# Shaping a minibinder against a RelE/ParE family toxin

The target, a type II toxin-antitoxin system RelE/ParE family toxin from Cytophagales: MTDIYFSQEAEQQLEEIVNYLSENWSEQVKINFLALLADKLQLIVQMPEMYRRSEKREGLRECVLNRQTVLYYKTTPDSIEVVALLSARRGPDE

The starting minibinder, 94 residues long: NSAYRKAIEPIGNAIKFLAGGKGLPESLLEKLKDLASKFTNDKDKRIREEGQAIMKILNFIKANAKDPEKVKKAIIVLIEQLANFRDDLKKRLQ

Backbone model:
């Protein structure tokens, strides 16, 4: 049985992203982001070793959520830990 | 590196085809396995690991061919990892 969970740091980062989207864009943009995240988490659970390893964050794999956000995770035999959700600021046409 | 350069266009063509949502034909699967196998023992650790990851995704698709939902999800991951691989190959050619 494979459990997926967020580290304390990743939970804080998720909250920051969600608050930013709600405050600066809209409730619908927040909902769309959360749906995207859920879809990607499902893919990670199904194929935990198929995403490439990160060059910058040794020991972690990286899953690009969108042009602005990368999800970092690691696997153990029994679990998947989302270690970080990091946003990069980009111009409007990225 | 001649092998890196020769892989760029076929990977791009595969991404475009797969993005059209028509699945993964056996002929394209075989072509991608042949292409990826050339890199599974590459001297560059990142290129080697990416070739191995792509091979794992292709084998997963073949093993699960009778489960359309698993195949559809795996194709999404395949597209993402092919794009990552192409980008990393391009970086090594600069």
């Amino acid at each position: 049985m494979t459990d997926i969970y967020f580290s304390q740091e990743a939970e804080q980062q998720l909250e920051e992203i969600v608050n930013y989207l709600s405050e600066n864009w809209s409730e619908q943009v927040k909902i769309n982001f959360l749906a995207l995240l859920a879809d990607k988490l499902q893919l990670i659970v199904q194929m935990p070793e198929m995403y490439r390893r990160s060059e910058k964050r040794e020991g972690l794999r990286e899953c690009v959520l969108n042009r602005q956000t990368v999800l970092y995770y690691k696997t153990t035999p029994d679990s998947i830990e989302v270690v970080a959700l990091l946003s990069a600021r980009r111009g409007p046409d990225e | 590196n001649s092998a890196y350069r020769k892989a760029i266009e076929p990977i791009g063509n595969a991404i475009k085809f797969l993005a059209g949502g028509k699945g993964l034909p056996e002929s394209l699967l075989e072509k991608l396995k042949d292409l990826a196998s050339k890199f599974t023992n590459d001297k560059d650790k990142r290129i080697r690991e990416e070739g191995q990851a792509i091979m794992k995704i292709l084998n997963f698709i073949k093993a699960n061919a009778k489960d359309p939902e698993k195949v559809k999800k795996a194709i999404i991951v395949l597209i993402e990892q092919l794009a990552n691989f192409r980008d990393d190959l391009k970086k090594r050619l600069q």

The target site runs from a helix bearing Lys40, Leu43 and Gln46 through a loop spanning Met47 to Glu55, with Glu62 on a nearby strand. The binder meets it with helices 3 and 4. Every structure and outcome here is computed, and none is measured. Each mutant alters the parent sequence, meaning the best binder so far.

## The helices facing the target loop

What does Val77Leu + Asn84Leu + Asp88Tyr do to helix 4? It is predicted to diminish binding. No reliable pose emerges, but Tyr88 cannot keep the aspartate's salt bridge to target Arg52, and Leu77 may fit poorly where valine touches target Leu43, Met47 and Tyr51.

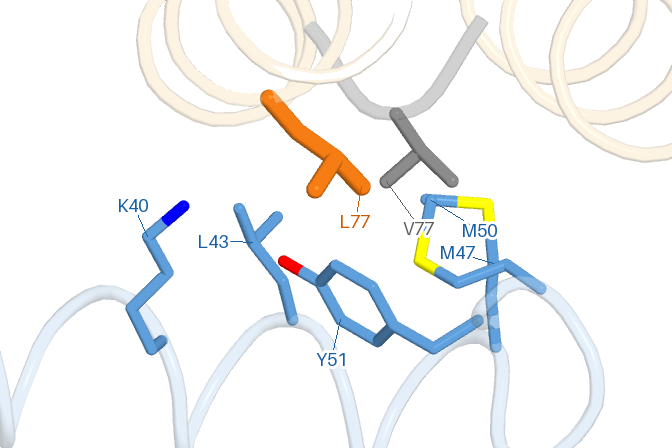
Val77Leu, old side chain gray and new orange, with target Leu43, Met47 and Tyr51 in blue. In every panel, a dashed line is a polar contact in that particular model; some don't hold up in repeat predictions, and the text doesn't count them.

How does Phe60Tyr + Asn84Leu fare? The predicted effect is positive, and this mutant becomes the parent sequence. On helix 3, Tyr60 keeps the ring's contact with target Met47 and adds Met50, while Leu84 lies against target Arg52 as asparagine did. Broader nonpolar contact may help, though neither substitution is tested alone.

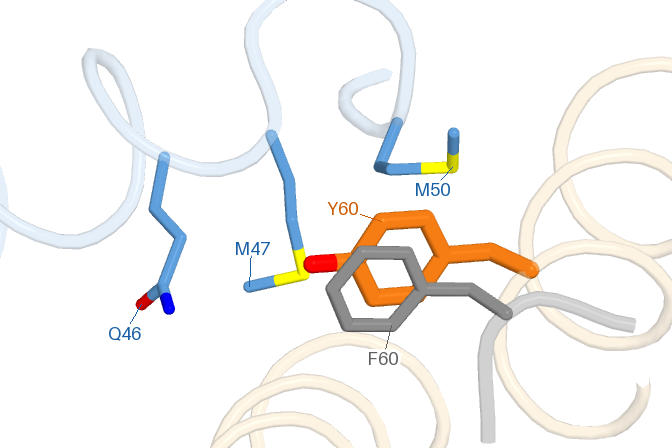
Phe60Tyr beside target Gln46, Met47 and Met50.

What follows from Arg46Leu + Val77Ser? Predicted binding falls sharply, and the binder's placement is uncertain. Leucine cannot reproduce the salt bridges from binder Arg46 to target Glu55 and Glu62, and small, polar serine probably suits the hydrophobic patch around target Met47 less well than valine.

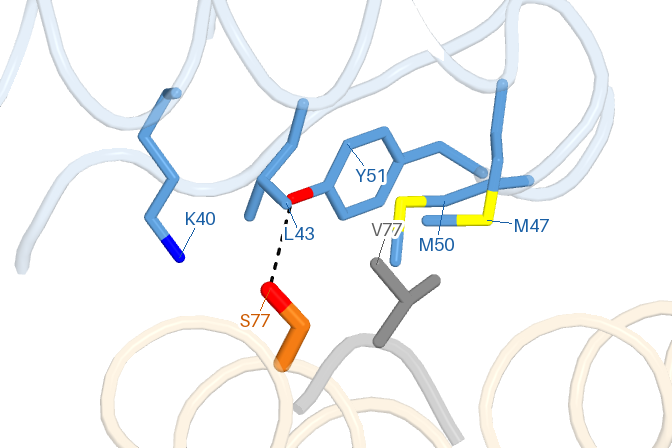
Val77Ser with target Leu43, Met47, Met50 and Tyr51.

Where does Val77Thr + Leu84Gln lead? The predicted effect is strongly negative, with no dependable pose. Threonine resembles valine in shape but brings a hydroxyl to that same patch, while glutamine puts an amide beside target Arg52. Either gain in polarity could be costly.

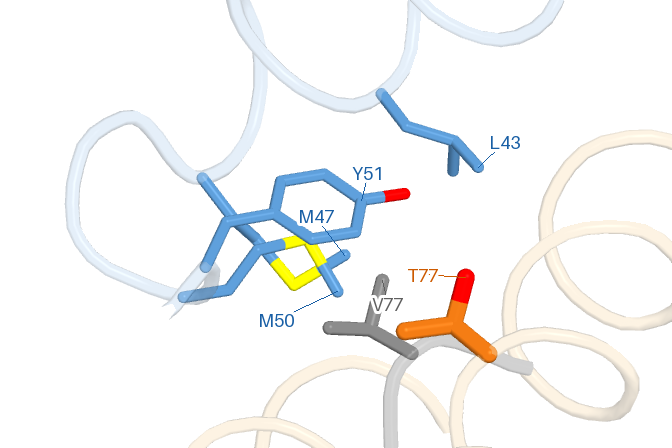
Val77Thr with target Leu43, Met47, Met50 and Tyr51.

## Around target Met50 and Tyr51, and beyond

What happens with Asn13Asp + Ala53Leu + Arg86Lys? It is predicted to boost binding greatly, and all three substitutions enter the parent sequence. On helix 3, Ala53 only grazes target Met50, whereas Leu53 rests against Met50, Tyr51 and Arg52. Binder positions 13 and 86 make no lasting target contact, so the larger hydrophobic side chain is the likeliest explanation.

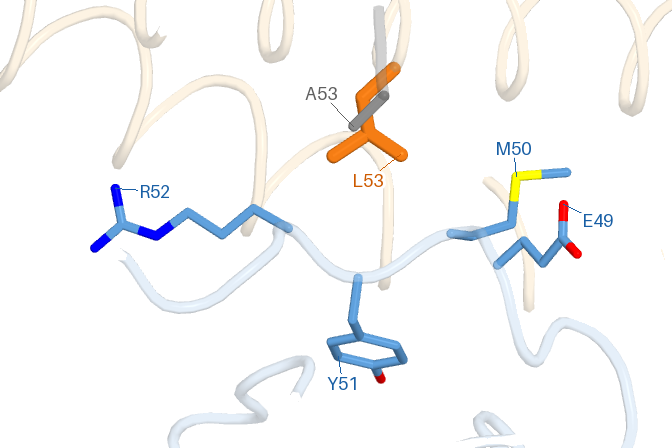
Ala53Leu beside target Met50, Tyr51 and Arg52.

How about Leu53His + Glu80Arg? This pair is predicted to diminish binding severely, leaving the pose unresolved. Histidine brings a polar ring to leucine's position, and arginine replaces the salt-bridge partner of target Lys40 with a potentially repelling charge.

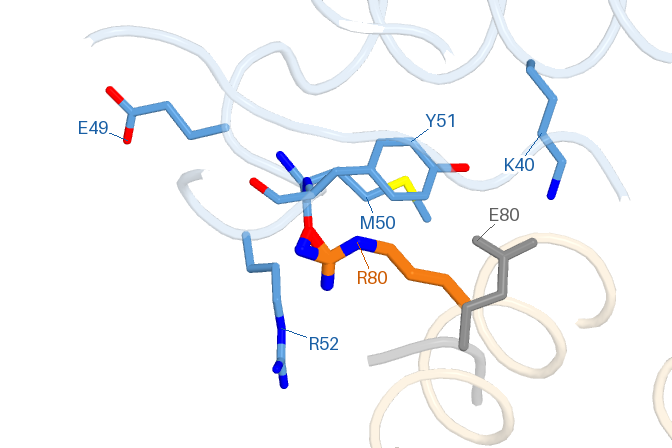
Glu80Arg with target Lys40 and Tyr51.

What comes of Ala19Glu + Asp87Glu? The predicted effect is positive, and both join the parent sequence. These positions, on helices 1 and 4, have no persistent target contact before or after, so the contacts do not explain the gain.

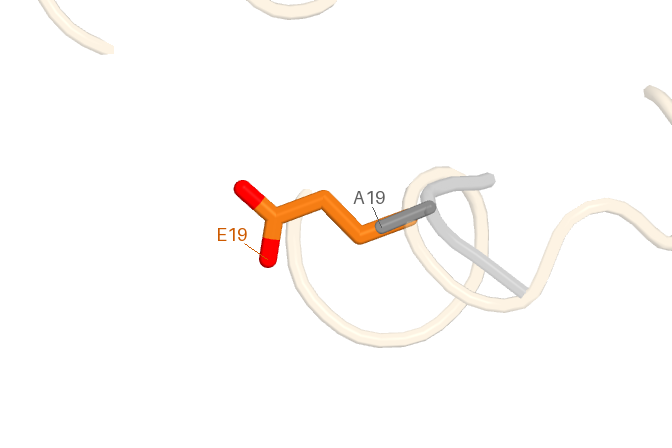
Ala19Glu, with no target residue near enough to draw.

What does Glu26Lys + Leu53Ala do? Predicted binding drops steeply. Binder position 26 makes no stable target contact either way, while Ala53 gives up target Tyr51 and Arg52 and merely brushes Met50. This supports a role for leucine's bulk, although the charge reversal may contribute.

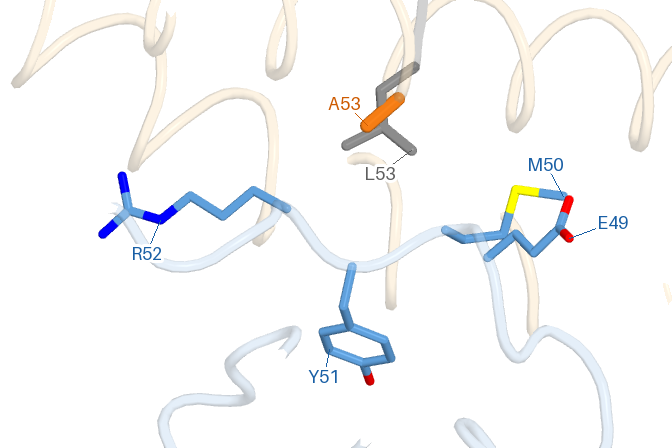
Leu53Ala beside target Met50, Tyr51 and Arg52.

How does helix 4 take Ala74Met + Val77Ser + Gln81Ala? The predicted effect is strongly negative, and no trustworthy pose results. In the parent sequence, Val77 touches target Met50 and Tyr51, and Gln81 touches Tyr51 and hydrogen-bonds to the target's Arg52 backbone. Shrinking both probably sacrifices these interactions, while Met74 adds bulk near target Met47.

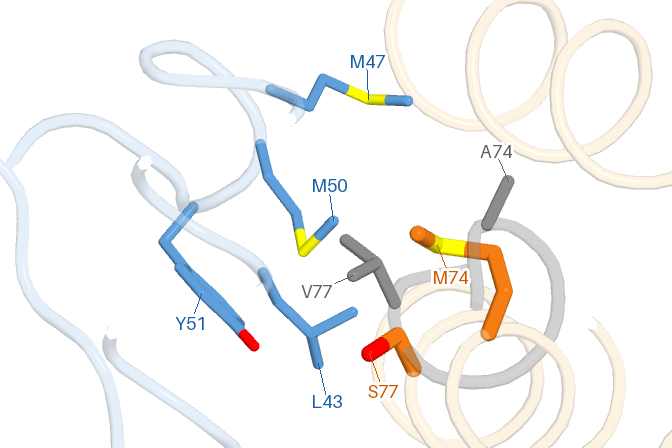
Val77Ser and Ala74Met with target Leu43, Met47, Met50 and Tyr51.

## The charged and polar rim

Does Glu49Ser + Glu50Asp on helix 3 shift the balance? Predicted binding is essentially unchanged, so the parent sequence stays. Binder Asp50 preserves the salt bridge to target Arg52, and Ser49 loses only a glancing contact with target Arg53. Binder Arg46 loses its salt bridges, perhaps offset by gains such as a hydrogen bond from binder Glu80 to target Tyr51.

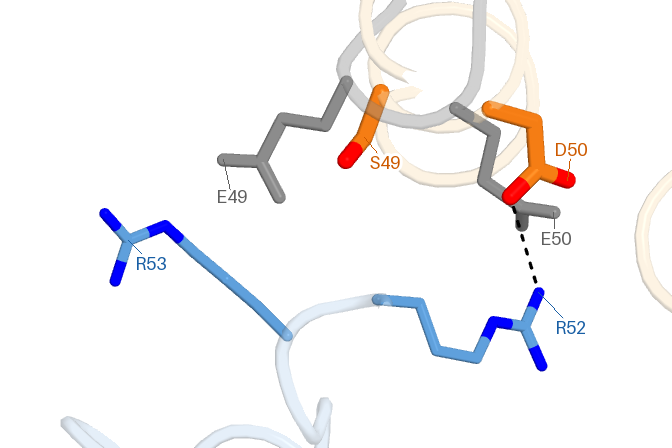
Glu50Asp and Glu49Ser near target Arg52 and Arg53.

What about Lys56Tyr + Ile76Leu? The predicted effect is neutral, and neither is kept. Tyr56 trades lysine's salt bridge with target Glu49 for packing against that residue and still touches target Met50, apparently an even exchange. Binder position 76 has little target contact to lose.

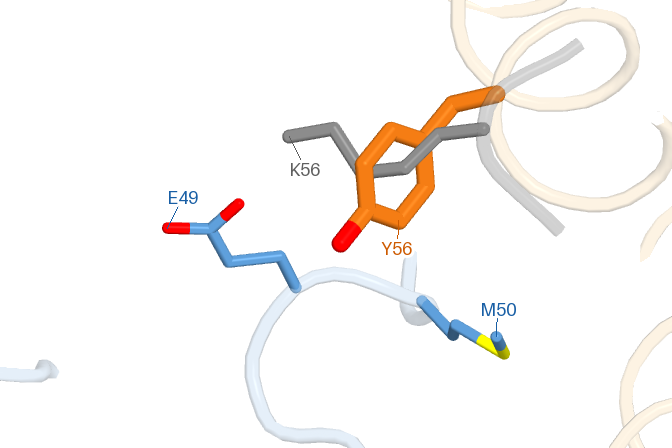
Lys56Tyr beside target Glu49 and Met50.

How does Lys73Arg + Asp88Glu compare? Predicted binding holds level, and the parent sequence stands. Arg73 retains target Leu43 and adds a hydrogen bond to target Gln46. Glu88 keeps the bridge to target Arg52 but approaches the like charge of target Glu55, which may cancel any benefit.

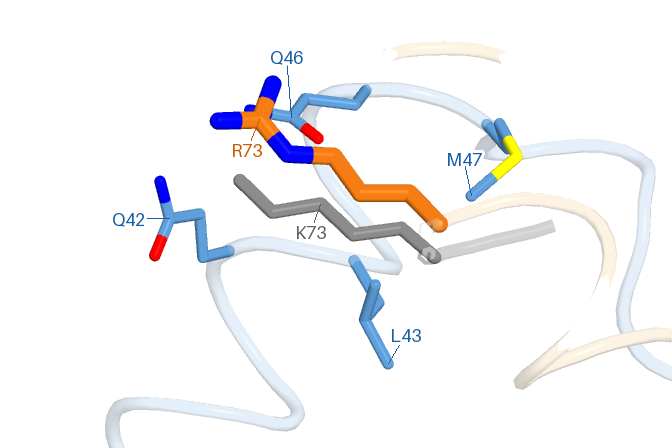
Lys73Arg near target Leu43 and Gln46.

What results from Lys56Val + Gln81Ala? It is predicted to diminish binding greatly, with no convincing placement. Valine cannot form a salt bridge to target Glu49, and alanine lacks the amide that reaches the target's Arg52 backbone. Since a tyrosine mutant tolerates losing that bridge, suspicion falls on Gln81Ala, though valine's shorter reach could also matter.

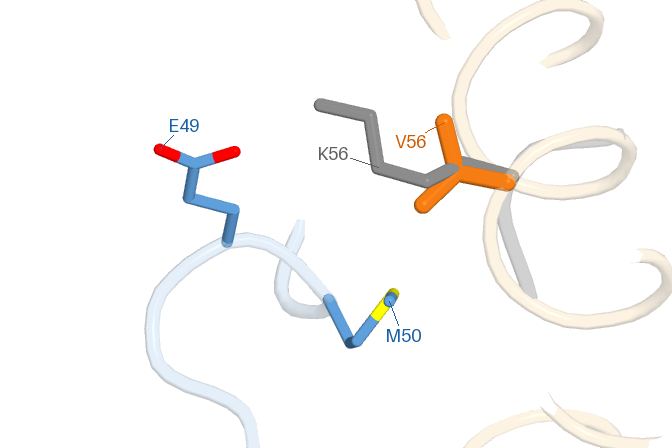
Lys56Val laid onto the earlier design's pose, beside target Glu49 and Met50.

And Glu50Met + Lys56Tyr? Little change is predicted, and the mutant is set aside. The binder's new methionine lies along target Arg52 in place of a salt bridge, while Tyr56 again meets target Glu49 and Met50. Packing seems able to replace charge pairing at these positions.

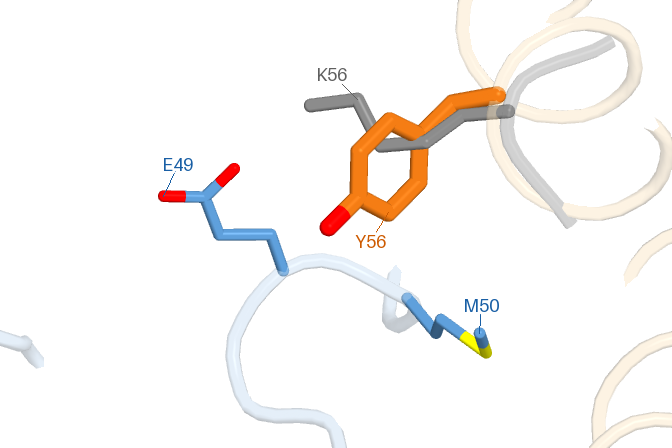
Lys56Tyr with target Glu49 and Met50.

## Along the target loop and its flanks

What does Leu53Phe + Lys73Glu + Ile76Pro bring? The predicted effect is heavily negative, and the pose is too uncertain to assign contacts. Proline may disrupt helix 4, Glu73 reverses a charge beside target Leu43, and phenylalanine may be too bulky for leucine's place.

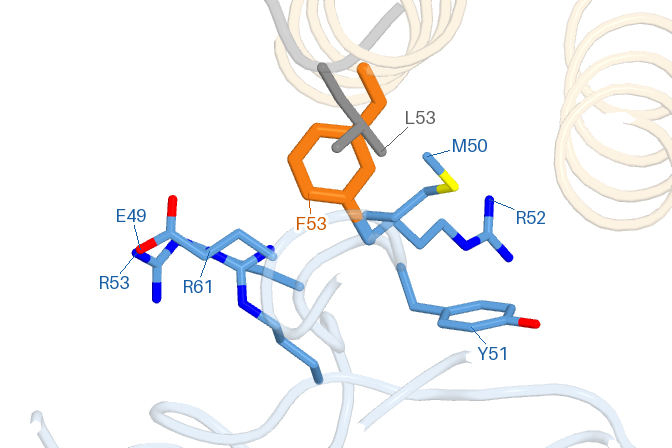
Leu53Phe near target Met50, Tyr51 and Arg52.

How does Glu49Trp + Leu53Ile perform? It is predicted to diminish binding markedly. Trp49 gains contact with target Arg53, but Ile53 loses target Tyr51 while keeping Met50 and Arg52, and binder Arg46 loses its bridge to target Glu62. Isoleucine branches closer to the backbone than leucine, so shape may matter as well as hydrophobicity.

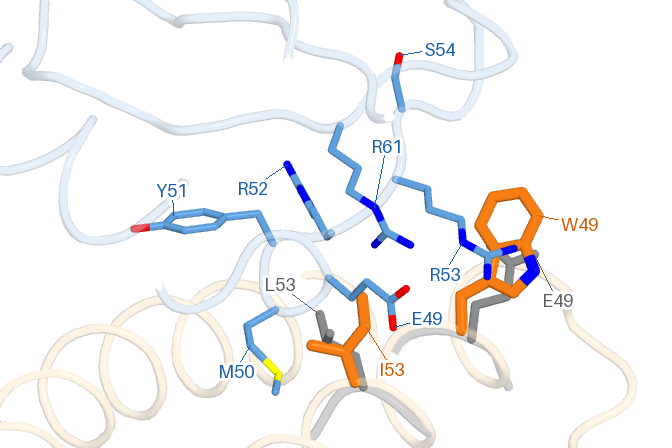
Leu53Ile and Glu49Trp with target Met50, Tyr51, Arg52 and Arg53.

What is the effect of Arg46Lys + Lys70Asn + Leu84Arg? Predicted binding is much weaker. Lys46 keeps the hydrogen bond to the target's Arg53 backbone but loses the bridges to target Glu55 and Glu62. Arg84 reaches Glu62 instead, at the price of sitting near positive target Arg52, and binder Leu53 loses target Tyr51. A new hydrogen bond from Asn70 to target Gln46 apparently cannot compensate.

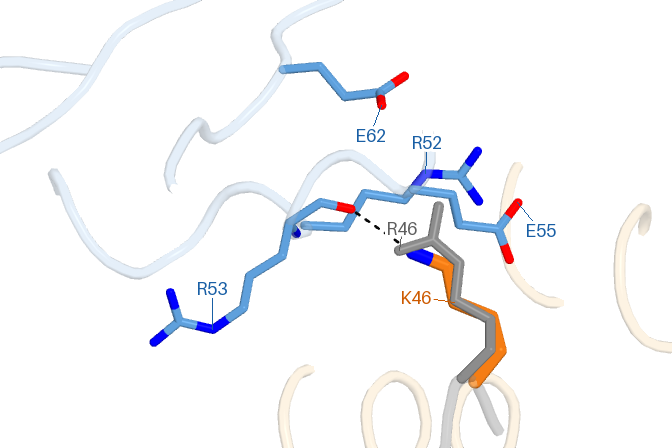
Arg46Lys with target Arg52, Arg53, Glu55 and Glu62.

Where does Leu53Phe + Tyr60Arg leave the binder? The predicted effect is strongly negative. Phe53 keeps leucine's partners and adds target Glu49, but Arg60 lacks the hydrogen bond that Tyr60 makes to target Gln46 in the parent sequence. Bridges from binder Arg46 to target Glu55 and binder Lys56 to target Glu49 also vanish, suggesting that the new side chains disturb their neighbours.

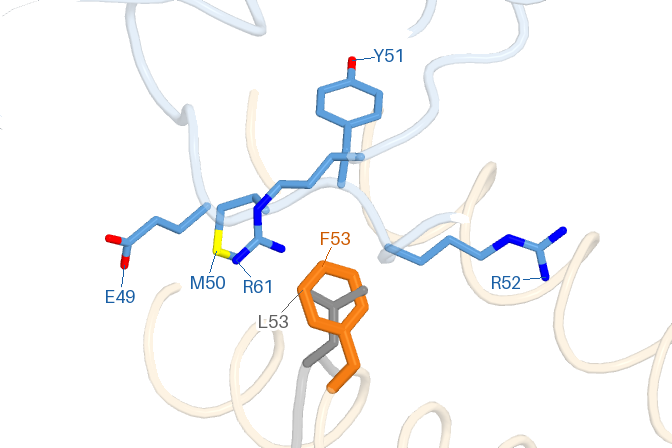
Leu53Phe beside target Glu49, Met50, Tyr51 and Arg52.

What happens with Leu53Ala + Val77Pro? It is predicted to diminish binding sharply, and the binder finds no reliable position. Alanine probably leaves a gap beside target Met50 and Tyr51, while proline, lacking a backbone amide hydrogen, may distort helix 4.

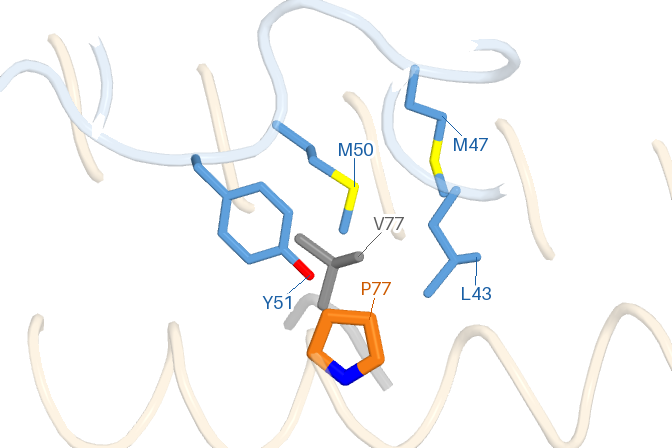
Val77Pro with target Leu43, Met47, Met50 and Tyr51.

## The whole interface

The best design carries Asn13Asp + Ala19Glu + Ala53Leu + Phe60Tyr + Asn84Leu + Arg86Lys + Asp87Glu. It is predicted to bind far better than the start, with a confidently modelled interface.

Its sequence: NSAYRKAIEPIGDAIKFLEGGKGLPESLLEKLKDLASKFTNDKDKRIREEGQLIMKILNYIKANAKDPEKVKKAIIVLIEQLALFKEDLKKRLQ

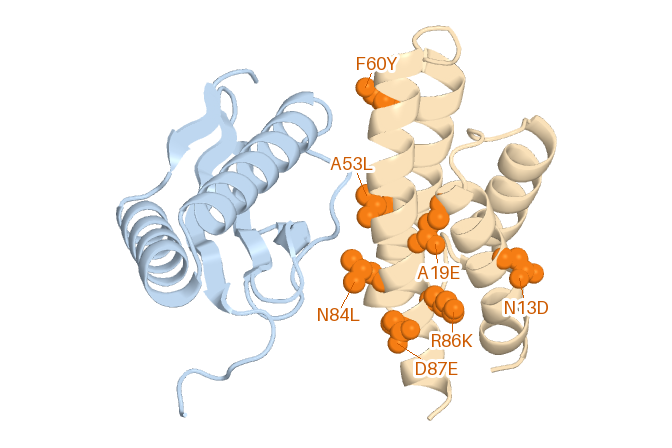
The final complex, target pale blue and binder pale orange, with side chains that differ from the start as orange spheres.

The predictions favor a hydrophobic centre over target Met50 and Tyr51, built from binder Leu53, Ile57 and Val77. Beside it, Tyr60 covers target Met47 and Met50 and hydrogen-bonds to Gln46, Gln81 reaches the target's Arg52 backbone, and Leu84 lies against that arginine. Around the edge they favor complementary charges: binder Arg46 for target Glu55 and Glu62, Glu80 for target Lys40, and an acid at 88 for target Arg52. Binder position 50 also accepts aspartate or methionine, 56 tyrosine, and 73 arginine.

They disfavor mutants that make position 53 smaller, aromatic or differently branched, replace Val77 or Arg46, trim Gln81, put arginine at 60, 80 or 84, or introduce proline into helix 4. Because every mutant combines substitutions, each of these preferences remains an inference.